# Reshaping a nanobody against a scabies mite protein

The nanobody covered a largely helical surface of hydroxysteroid dehydrogenase-like protein 2 from Sarcoptes scabiei, where hydrophobic side chains lay among lysines and glutamates. Every structure and every verdict on binding here came from computation, and none from measurement.

Target sequence: MSSKANQFVCKLNHRGLCSQSDATMQIFEKAKPMIDDEMKKKINGTILFQVSGRNYFFKAQEAEPLTIEKVDEAPKADVTMITEEETFLKIATGKTKPAVAFMSGKLKIRGNIELAMRAEVMFKAIQNKGDE

Starting nanobody: QVQLQESGGGLVQAGGSLRLSCAASAADFRLFFIGWYRQAPGKERAAAAAADGNGDSDAADSVKGRFTISRDNAKNTVYLQMNSLKPEDTAVYYCAAVIPGEDNEPYWGQGTQVTVSS

Co-folded model of the target and the binder:
Amino acid sequence: MSSKANQFVCKLNHRGLCSQSDATMQIFEKAKPMIDDEMKKKINGTILFQVSGRNYFFKAQEAEPLTIEKVDEAPKADVTMITEEETFLKIATGKTKPAVAFMSGKLKIRGNIELAMRAEVMFKAIQNKGDE
Amino acid sequence: QVQLQESGGGLVQAGGSLRLSCAASAADFRLFFIGWYRQAPGKERAAAAAADGNGDSDAADSVKGRFTISRDNAKNTVYLQMNSLKPEDTAVYYCAAVIPGEDNEPYWGQGTQVTVSS
């Protein structure tokens, strides 16, 4: 009987396998189901997250479905937030607040500041989901 | 267009507390991120604490648990409560305000000296 059940053991062994996973996108995917219609209405706008040079386009417009997409070309957004992945993950897990990251030069914000502040509900949802 | 005035600095013994205040003259104070920086002798100015327009705030890792920033948008004022002070906290403390949606330099106050003696 072959033990092919372990066929992906090498993928568990930490090669760039492997998983090819995008830690930033994993955070967004875990947070997406926690963003209900009230949070979407409260945000009511678009956010471009540029994390270590990668673009993640978050749309929370009241009349459209909520979407979070990794995109190759940066679209126009109501607010753009620019950071490195290490800083993004600290913000997402609650280890750093966005205002401290910004004032330390680790986060840049362009565009609609009030929308950025309303979007903090998404970060708080990410913080709770990160416990799993 | 924005002027910041710090107050509350001074000499304090180790283990003591001080509360700094920063009064701002600014339209739309809520749009600014406001923070406290400090510059110890021979060191670069570094962020100690910051708050956004909604008052969501934190202190930098080096002073977390001892320093607390708070913000009163009705009075255009931000405060830094400094507890359990150590001689290493001796520095000039500056209030700074910046609109994050623009690529501008922060507005700075003139600074207030905090000296913590053994």
């Amino acid at each position: 009987m072959s033990s092919k059940a372990n066929q992906f053991v090498c993928k568990l062994n930490h090669r760039g396998l492997c998983s090819q996973s995008d830690a930033t996108m994993q955070i967004f995917e875990k947070a997406k189901p926690m963003i209900d219609d009230e949070m979407k209405k409260k945000i009511n706008g678009t956010i471009l997250f540029q994390v270590s040079g990668r673009n993640y386009f978050f749309k929370a417009q009241e009349a459209e479905p909520l979407t979070i997409e990794k995109v190759d070309e940066a679209p126009k957004a109501d607010v753009t937030m620019i950071t490195e992945e290490e800083t993004f993950l600290k913000i997402a897990t609650g280890k750093t607040k966005p205002a401290v990251a910004f004032m330390s030069g680790k986060l840049k914000i362009r565009g609609n500041i009030e929308l950025a502040m309303r979007a903090e509900v998404m970060f708080k949802a990410i913080q709770n989901k990160g416990d799993e | 267009q924005v002027q910041l005035q710090e107050s509350g600095g001074g000499l304090v013994q180790a283990g003591g507390s001080l509360r700094l205040s920063c009064a701002a003259s600014a339209a739309d104070f809520r749009l600014f991120f406001i923070g406290w920086y400090r510059q110890a002798p021979g060191k670069e100015r570094a962020a100690a604490a910051a708050a956004d327009g909604n008052g969501d705030s934190d202190a930098a890792d080096s002073v977390k648990g001892r320093f607390t920033i708070s913000r009163d948008n009705a009075k255009n004022t931000v405060y830094l409560q400094m507890n359990s002070l150590k001689p290493e906290d001796t520095a000039v403390y500056y209030c700074a305000a910046v609109i994050p949606g623009e690529d501008n330099e922060p507005y700075w106050g003139q600074g207030t000296q905090v000296t913590v003696s053994s």

Residues are numbered sequentially along each chain, without an antibody numbering scheme. At the start, binder F33, Y37, A50 and P100 lay against target A99, V100, F102, M103, I109 and I113, while binder D56 formed a salt bridge with target K97. Each mutant was built on the running best and compared with it.

## 1. G53N and S57G

This CDR2 pair ranked higher and became the running best. Before and after, position 53 only grazed target M117, and position 57 target K97. Binder F33 traded target I109 for M117, and two other packing contacts disappeared. The contacts did not explain the gain, and neither mutation was isolated.

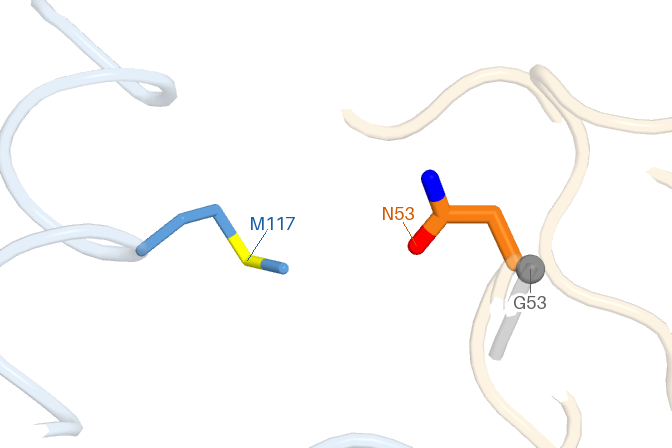
G53N near target M117, with the old binder laid onto the new pose; in close-ups the old side chain is gray, the new one orange and target residues blue. These views use one predicted model apiece and draw its polar contacts as dashes; the discussion ignores those that don't recur across predictions.

## 2. G57Y

Predicted affinity decreased with G57Y. Like glycine, tyrosine hardly met target K97, but the binder moved and its D56 lost the salt bridge to that lysine. The ring may have displaced CDR2 while adding little packing of its own.

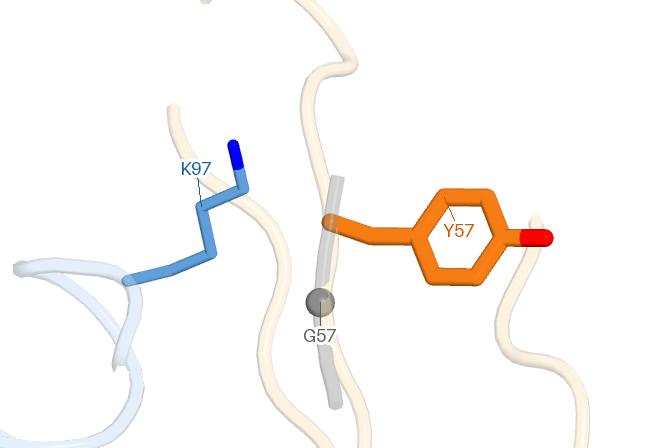
G57Y beside target K97.

## 3. E102D

E102D in CDR3 left the ranking about level and was not kept. Glutamate had no lasting partner, whereas the shorter aspartate formed a salt bridge with target R110. Such a pair may gain little over interacting with water.

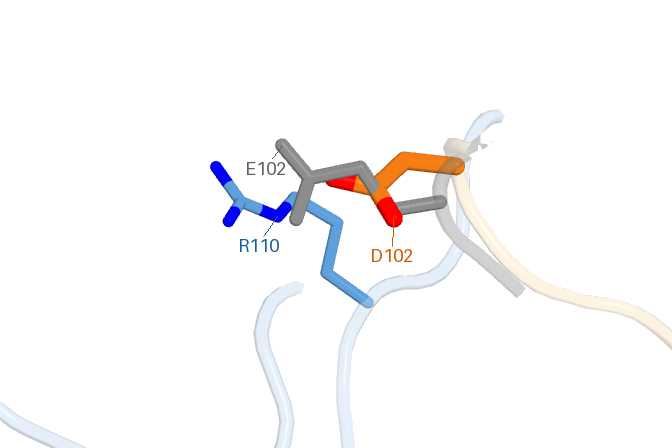
E102D and target R110, with the old binder laid onto the new pose.

## 4. D58Y

D58Y was predicted to destabilize the complex severely. The CDR2 aspartate had only brushed target K97 and V100, yet with tyrosine no reliable binding mode emerged. Added bulk or the loss of negative charge near the lysine could have been responsible.

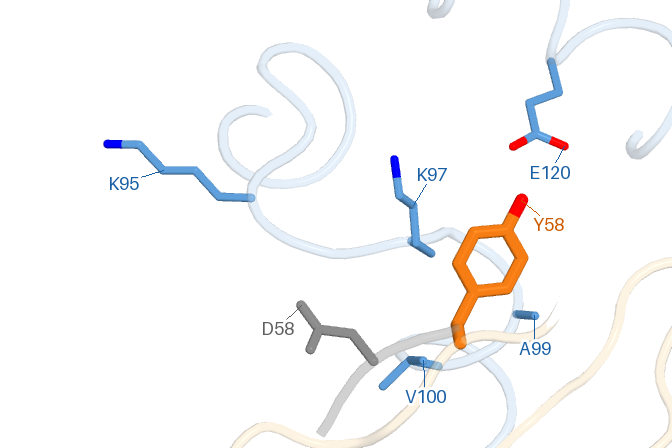
D58Y with target K95, K97, A99, V100 and E120.

## 5. G35L and D58N

With G35L and D58N, the mutant ranked far lower and could not be placed with confidence. Leucine added bulk where CDR1 had skimmed target M103, and asparagine removed a charge near target K97. Either could have done the damage.

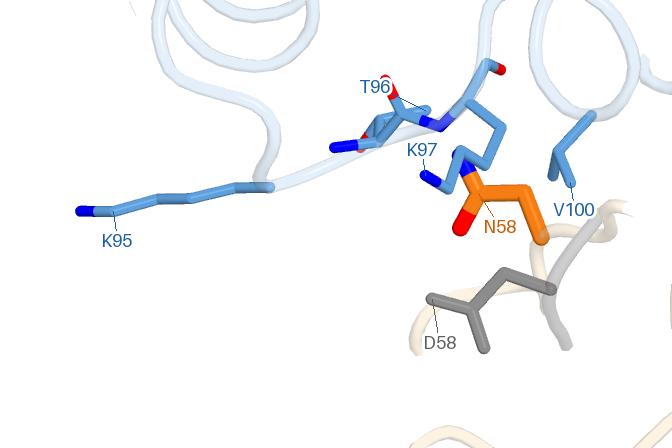
D58N with target K95, T96, K97 and V100, the mutant laid onto the earlier pose.

## 6. F33W and A51Y

The modelled interface deteriorated with F33W and A51Y. Tryptophan kept the phenylalanine's contacts with target A99, F102 and M117 and added P98, I109 and I113, while position 51 stayed marginal to target A99. However, the binder shifted, pulling its A50 off target M103 and its D56 out of packing with target K97. Wider contact at one position did not ensure a better whole.

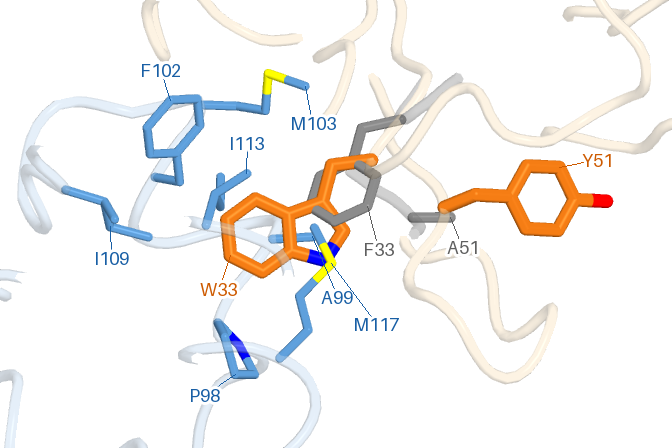
F33W and A51Y with target P98, A99, F102, M103, I109, I113 and M117.

## 7. A59Y and G101K

Predicted affinity decreased sharply with A59Y in CDR2 and G101K in CDR3. The small originals had lightly touched target V100 and I113, respectively, and neither replacement found a consistent partner. In the altered pose, binder N104 gained backbone hydrogen bonds to the target, but D56 lost its bridge to target K97, a possible reason for the decline.

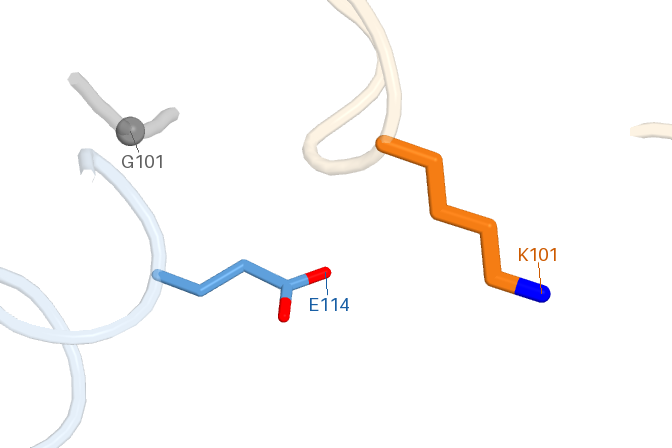
G101K near target E114, with the old binder laid onto the new pose.

## 8. A50F

A50F ranked far lower. The CDR2 alanine had nestled against target V100 and M103, and the phenylalanine mutant had no dependable pose. There was probably too little room for a ring, however well its hydrophobicity suited those neighbors.

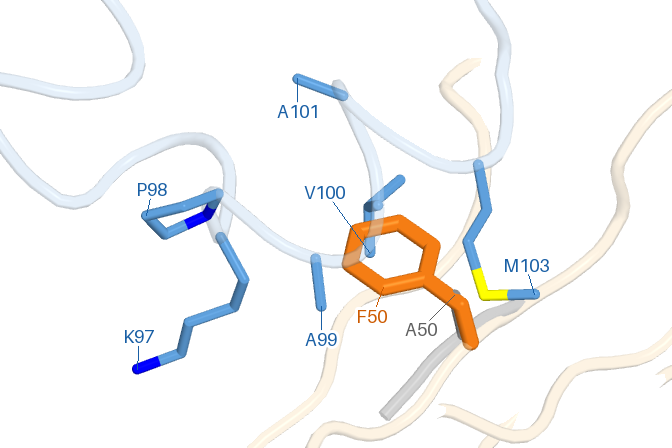
A50F with target K97, P98, A99, V100, A101 and M103, the mutant laid onto the earlier pose.

## 9. F33Y

Predicted affinity held roughly steady with F33Y, and the running best stayed. The CDR1 ring still met target A99 and F102, but exchanged packing against M117 for a hydrogen bond to E120. The two effects may have cancelled.

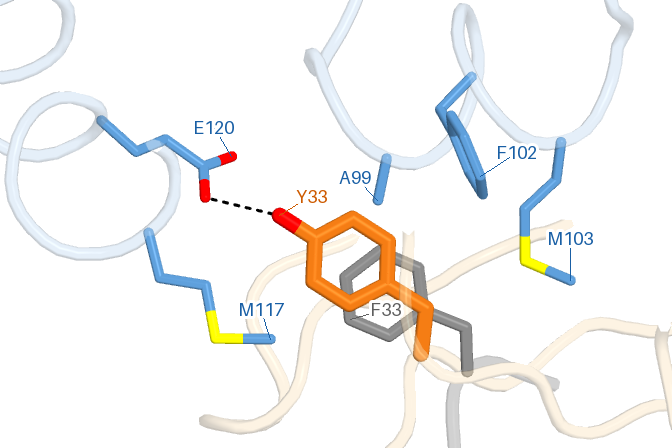
F33Y with target A99, F102, M103, M117 and E120.

## 10. A50S

A50S ranked about the same and was not adopted. Serine gave up alanine's contacts with target V100 and M103, and the binder sat differently. Together with A50F, this suggested that small size mattered more here than those particular contacts.

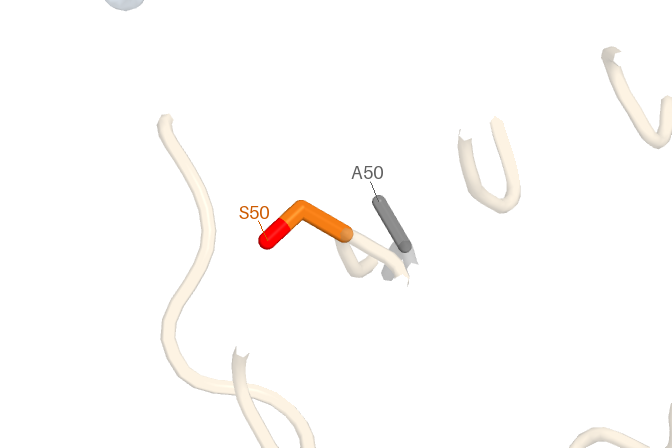
A50S, with the old binder laid onto the new pose and no target residue near enough to draw.

## 11. F33I and D58E

Together, F33I and D58E were predicted to destabilize the complex. Isoleucine retained target A99 and M117 but swapped F102 for M103, while the longer glutamate reached target V100. The binder moved, breaking the bridge from its D56 to target K97. Losing that pair or the aromatic contact could have mattered.

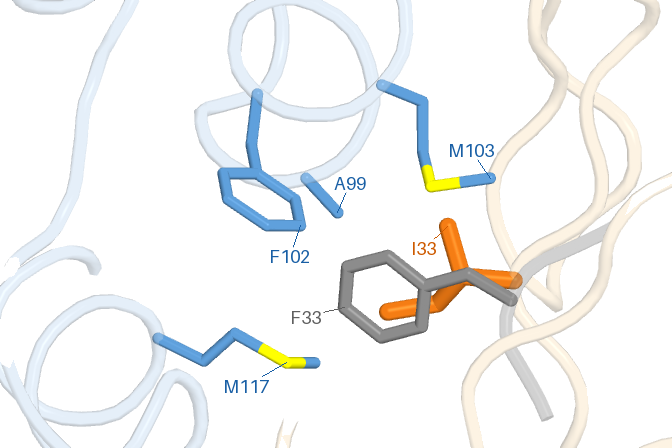
F33I with target A99, F102, M103 and M117.

## 12. I34M and P100K

The I34M and P100K mutant ranked lower. Position 34 remained at the fringe of target M103. Lysine kept proline's contact with target I113, added M117 and formed a salt bridge with E114. These gains did not explain the result, though removing proline may have loosened CDR3.

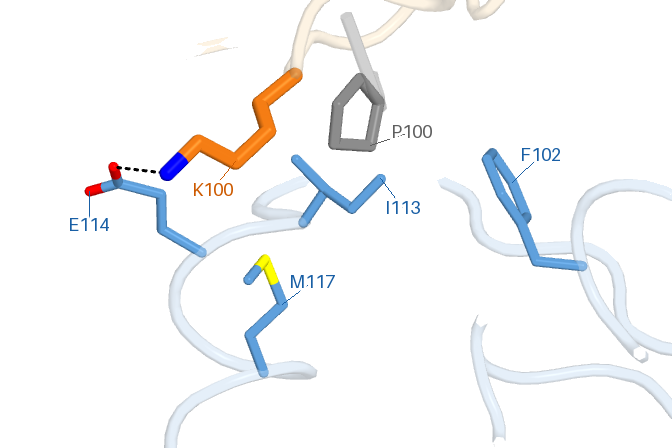
P100K with target F102, I113, E114 and M117.

## 13. D56Q and V98L

D56Q with V98L made the modelled interface deteriorate badly, leaving no trustworthy pose. Binder D56 had bridged target K97 and K124, which neutral glutamine could not do. Leucine also enlarged a CDR3 residue that had rested against target M103, so the cause remained ambiguous.

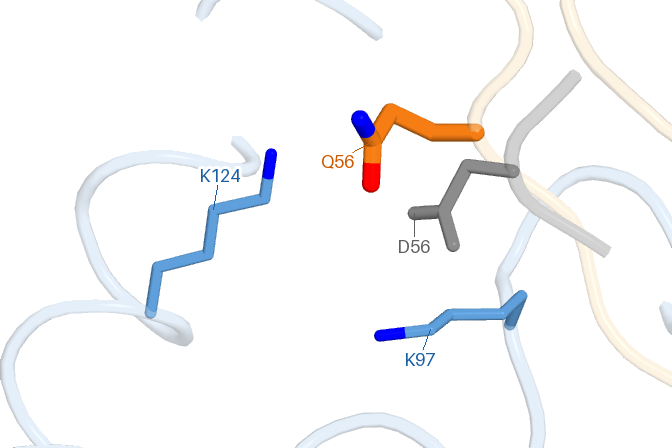
D56Q with target K97 and K124.

## 14. L31I

Predicted affinity increased with L31I, making it the running best. Neither side chain held a persistent target contact in this comparison. The neighboring binder F32, however, gained target I113 and E114, and binder A50 regained target A99. The beta-branched isoleucine may have acted indirectly by reshaping CDR1.

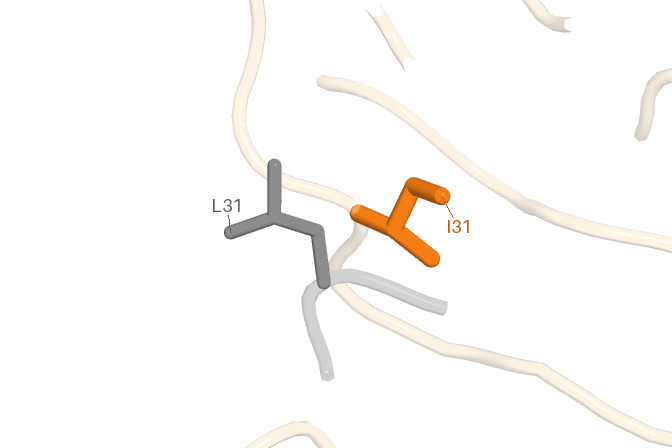
L31I, with no target residue near enough to draw.

## 15. D56G and D58E

The pairing of D56G and D58E ranked far lower. Glutamate lay against target T96, K97 and V100 and hydrogen-bonded to the K97 backbone. Glycine, though, surrendered the salt bridges to target K97 and K124. Their loss was a plausible cause, although neither mutation was tested alone.

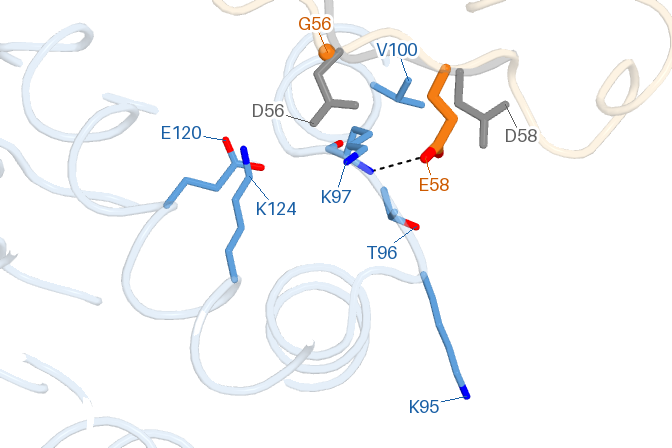
D58E and D56G with target K95, T96, K97, V100, E120 and K124.

## 16. F32V

The modelled interface improved with F32V in CDR1, which was carried forward. Phenylalanine had touched target I113, E114 and M117, whereas valine kept only I113. Fewer contacts did not in themselves explain the gain; a compact side chain may have let the loop seat more easily.

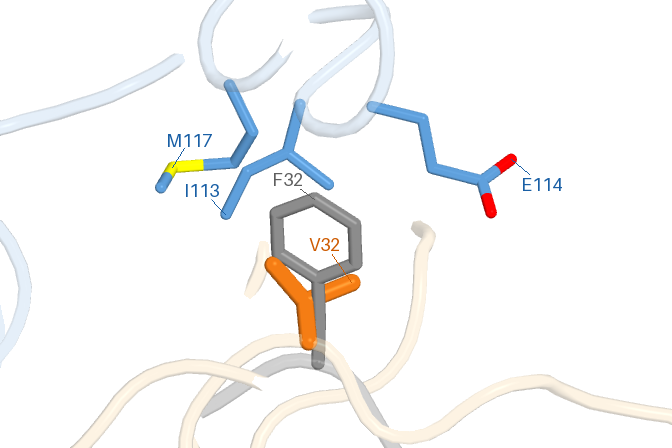
F32V with target I113, E114 and M117.

## 17. D52E and A96L

With D52E in CDR2 and A96L in CDR3, predicted affinity decreased steeply. Glutamate gained a salt bridge to target K124 but, like aspartate, lay near the negative E120. Leucine pressed against target M103, which alanine had only skimmed. The binder shifted and its F33 lost target A99, F102 and I113, suggesting that the added bulk disturbed the central packing.

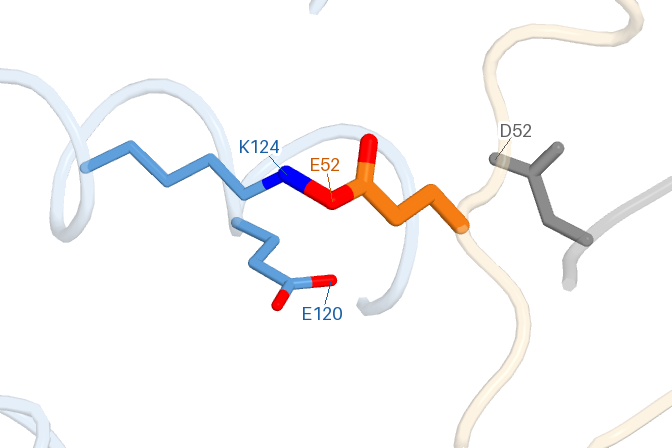
D52E with target E120 and K124, the old binder laid onto the new pose.

## The resulting design

The best design overall carried L31I, F32V, G53N and S57G. It ranked far higher than the start, and its interface was predicted with confidence.

Final nanobody: QVQLQESGGGLVQAGGSLRLSCAASAADFRIVFIGWYRQAPGKERAAAAAADNNGDGDAADSVKGRFTISRDNAKNTVYLQMNSLKPEDTAVYYCAAVIPGEDNEPYWGQGTQVTVSS

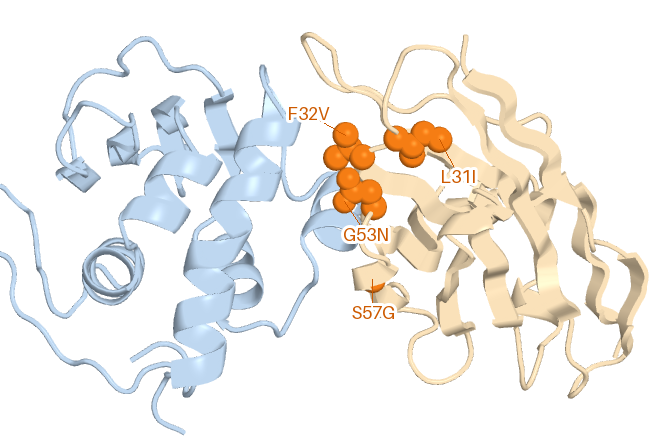
The final complex, with the target pale blue, the binder pale orange and side chains that differ from the start as orange spheres.

## What this target wanted

The predictions favored a hydrophobic center with charged partners around it. Binder F33 lay against target P98, A99, F102, I113 and M117, and tyrosine served about equally there. Binder Y37 held target M103 through packing and a backbone hydrogen bond. In CDR3, V98 and P100 covered target F102 and I113, while N104 hydrogen-bonded to the backbone of target I109 and G111.

At the rim, the models favored keeping binder D56 between target K97 and K124, despite the nearby E120. Binder R30 and D103 paired with target E114 and R110, though neither was mutated. Every mutant that replaced binder D58 ranked lower, but only tyrosine was tested alone.

The predictions also favored compact residues: alanine or serine at binder position 50, glycine over tyrosine at 57, and valine at 32 beside isoleucine at 31. They argued against large rings at 50, 57 and 58, and against adding a contact or salt bridge at the expense of the existing fit.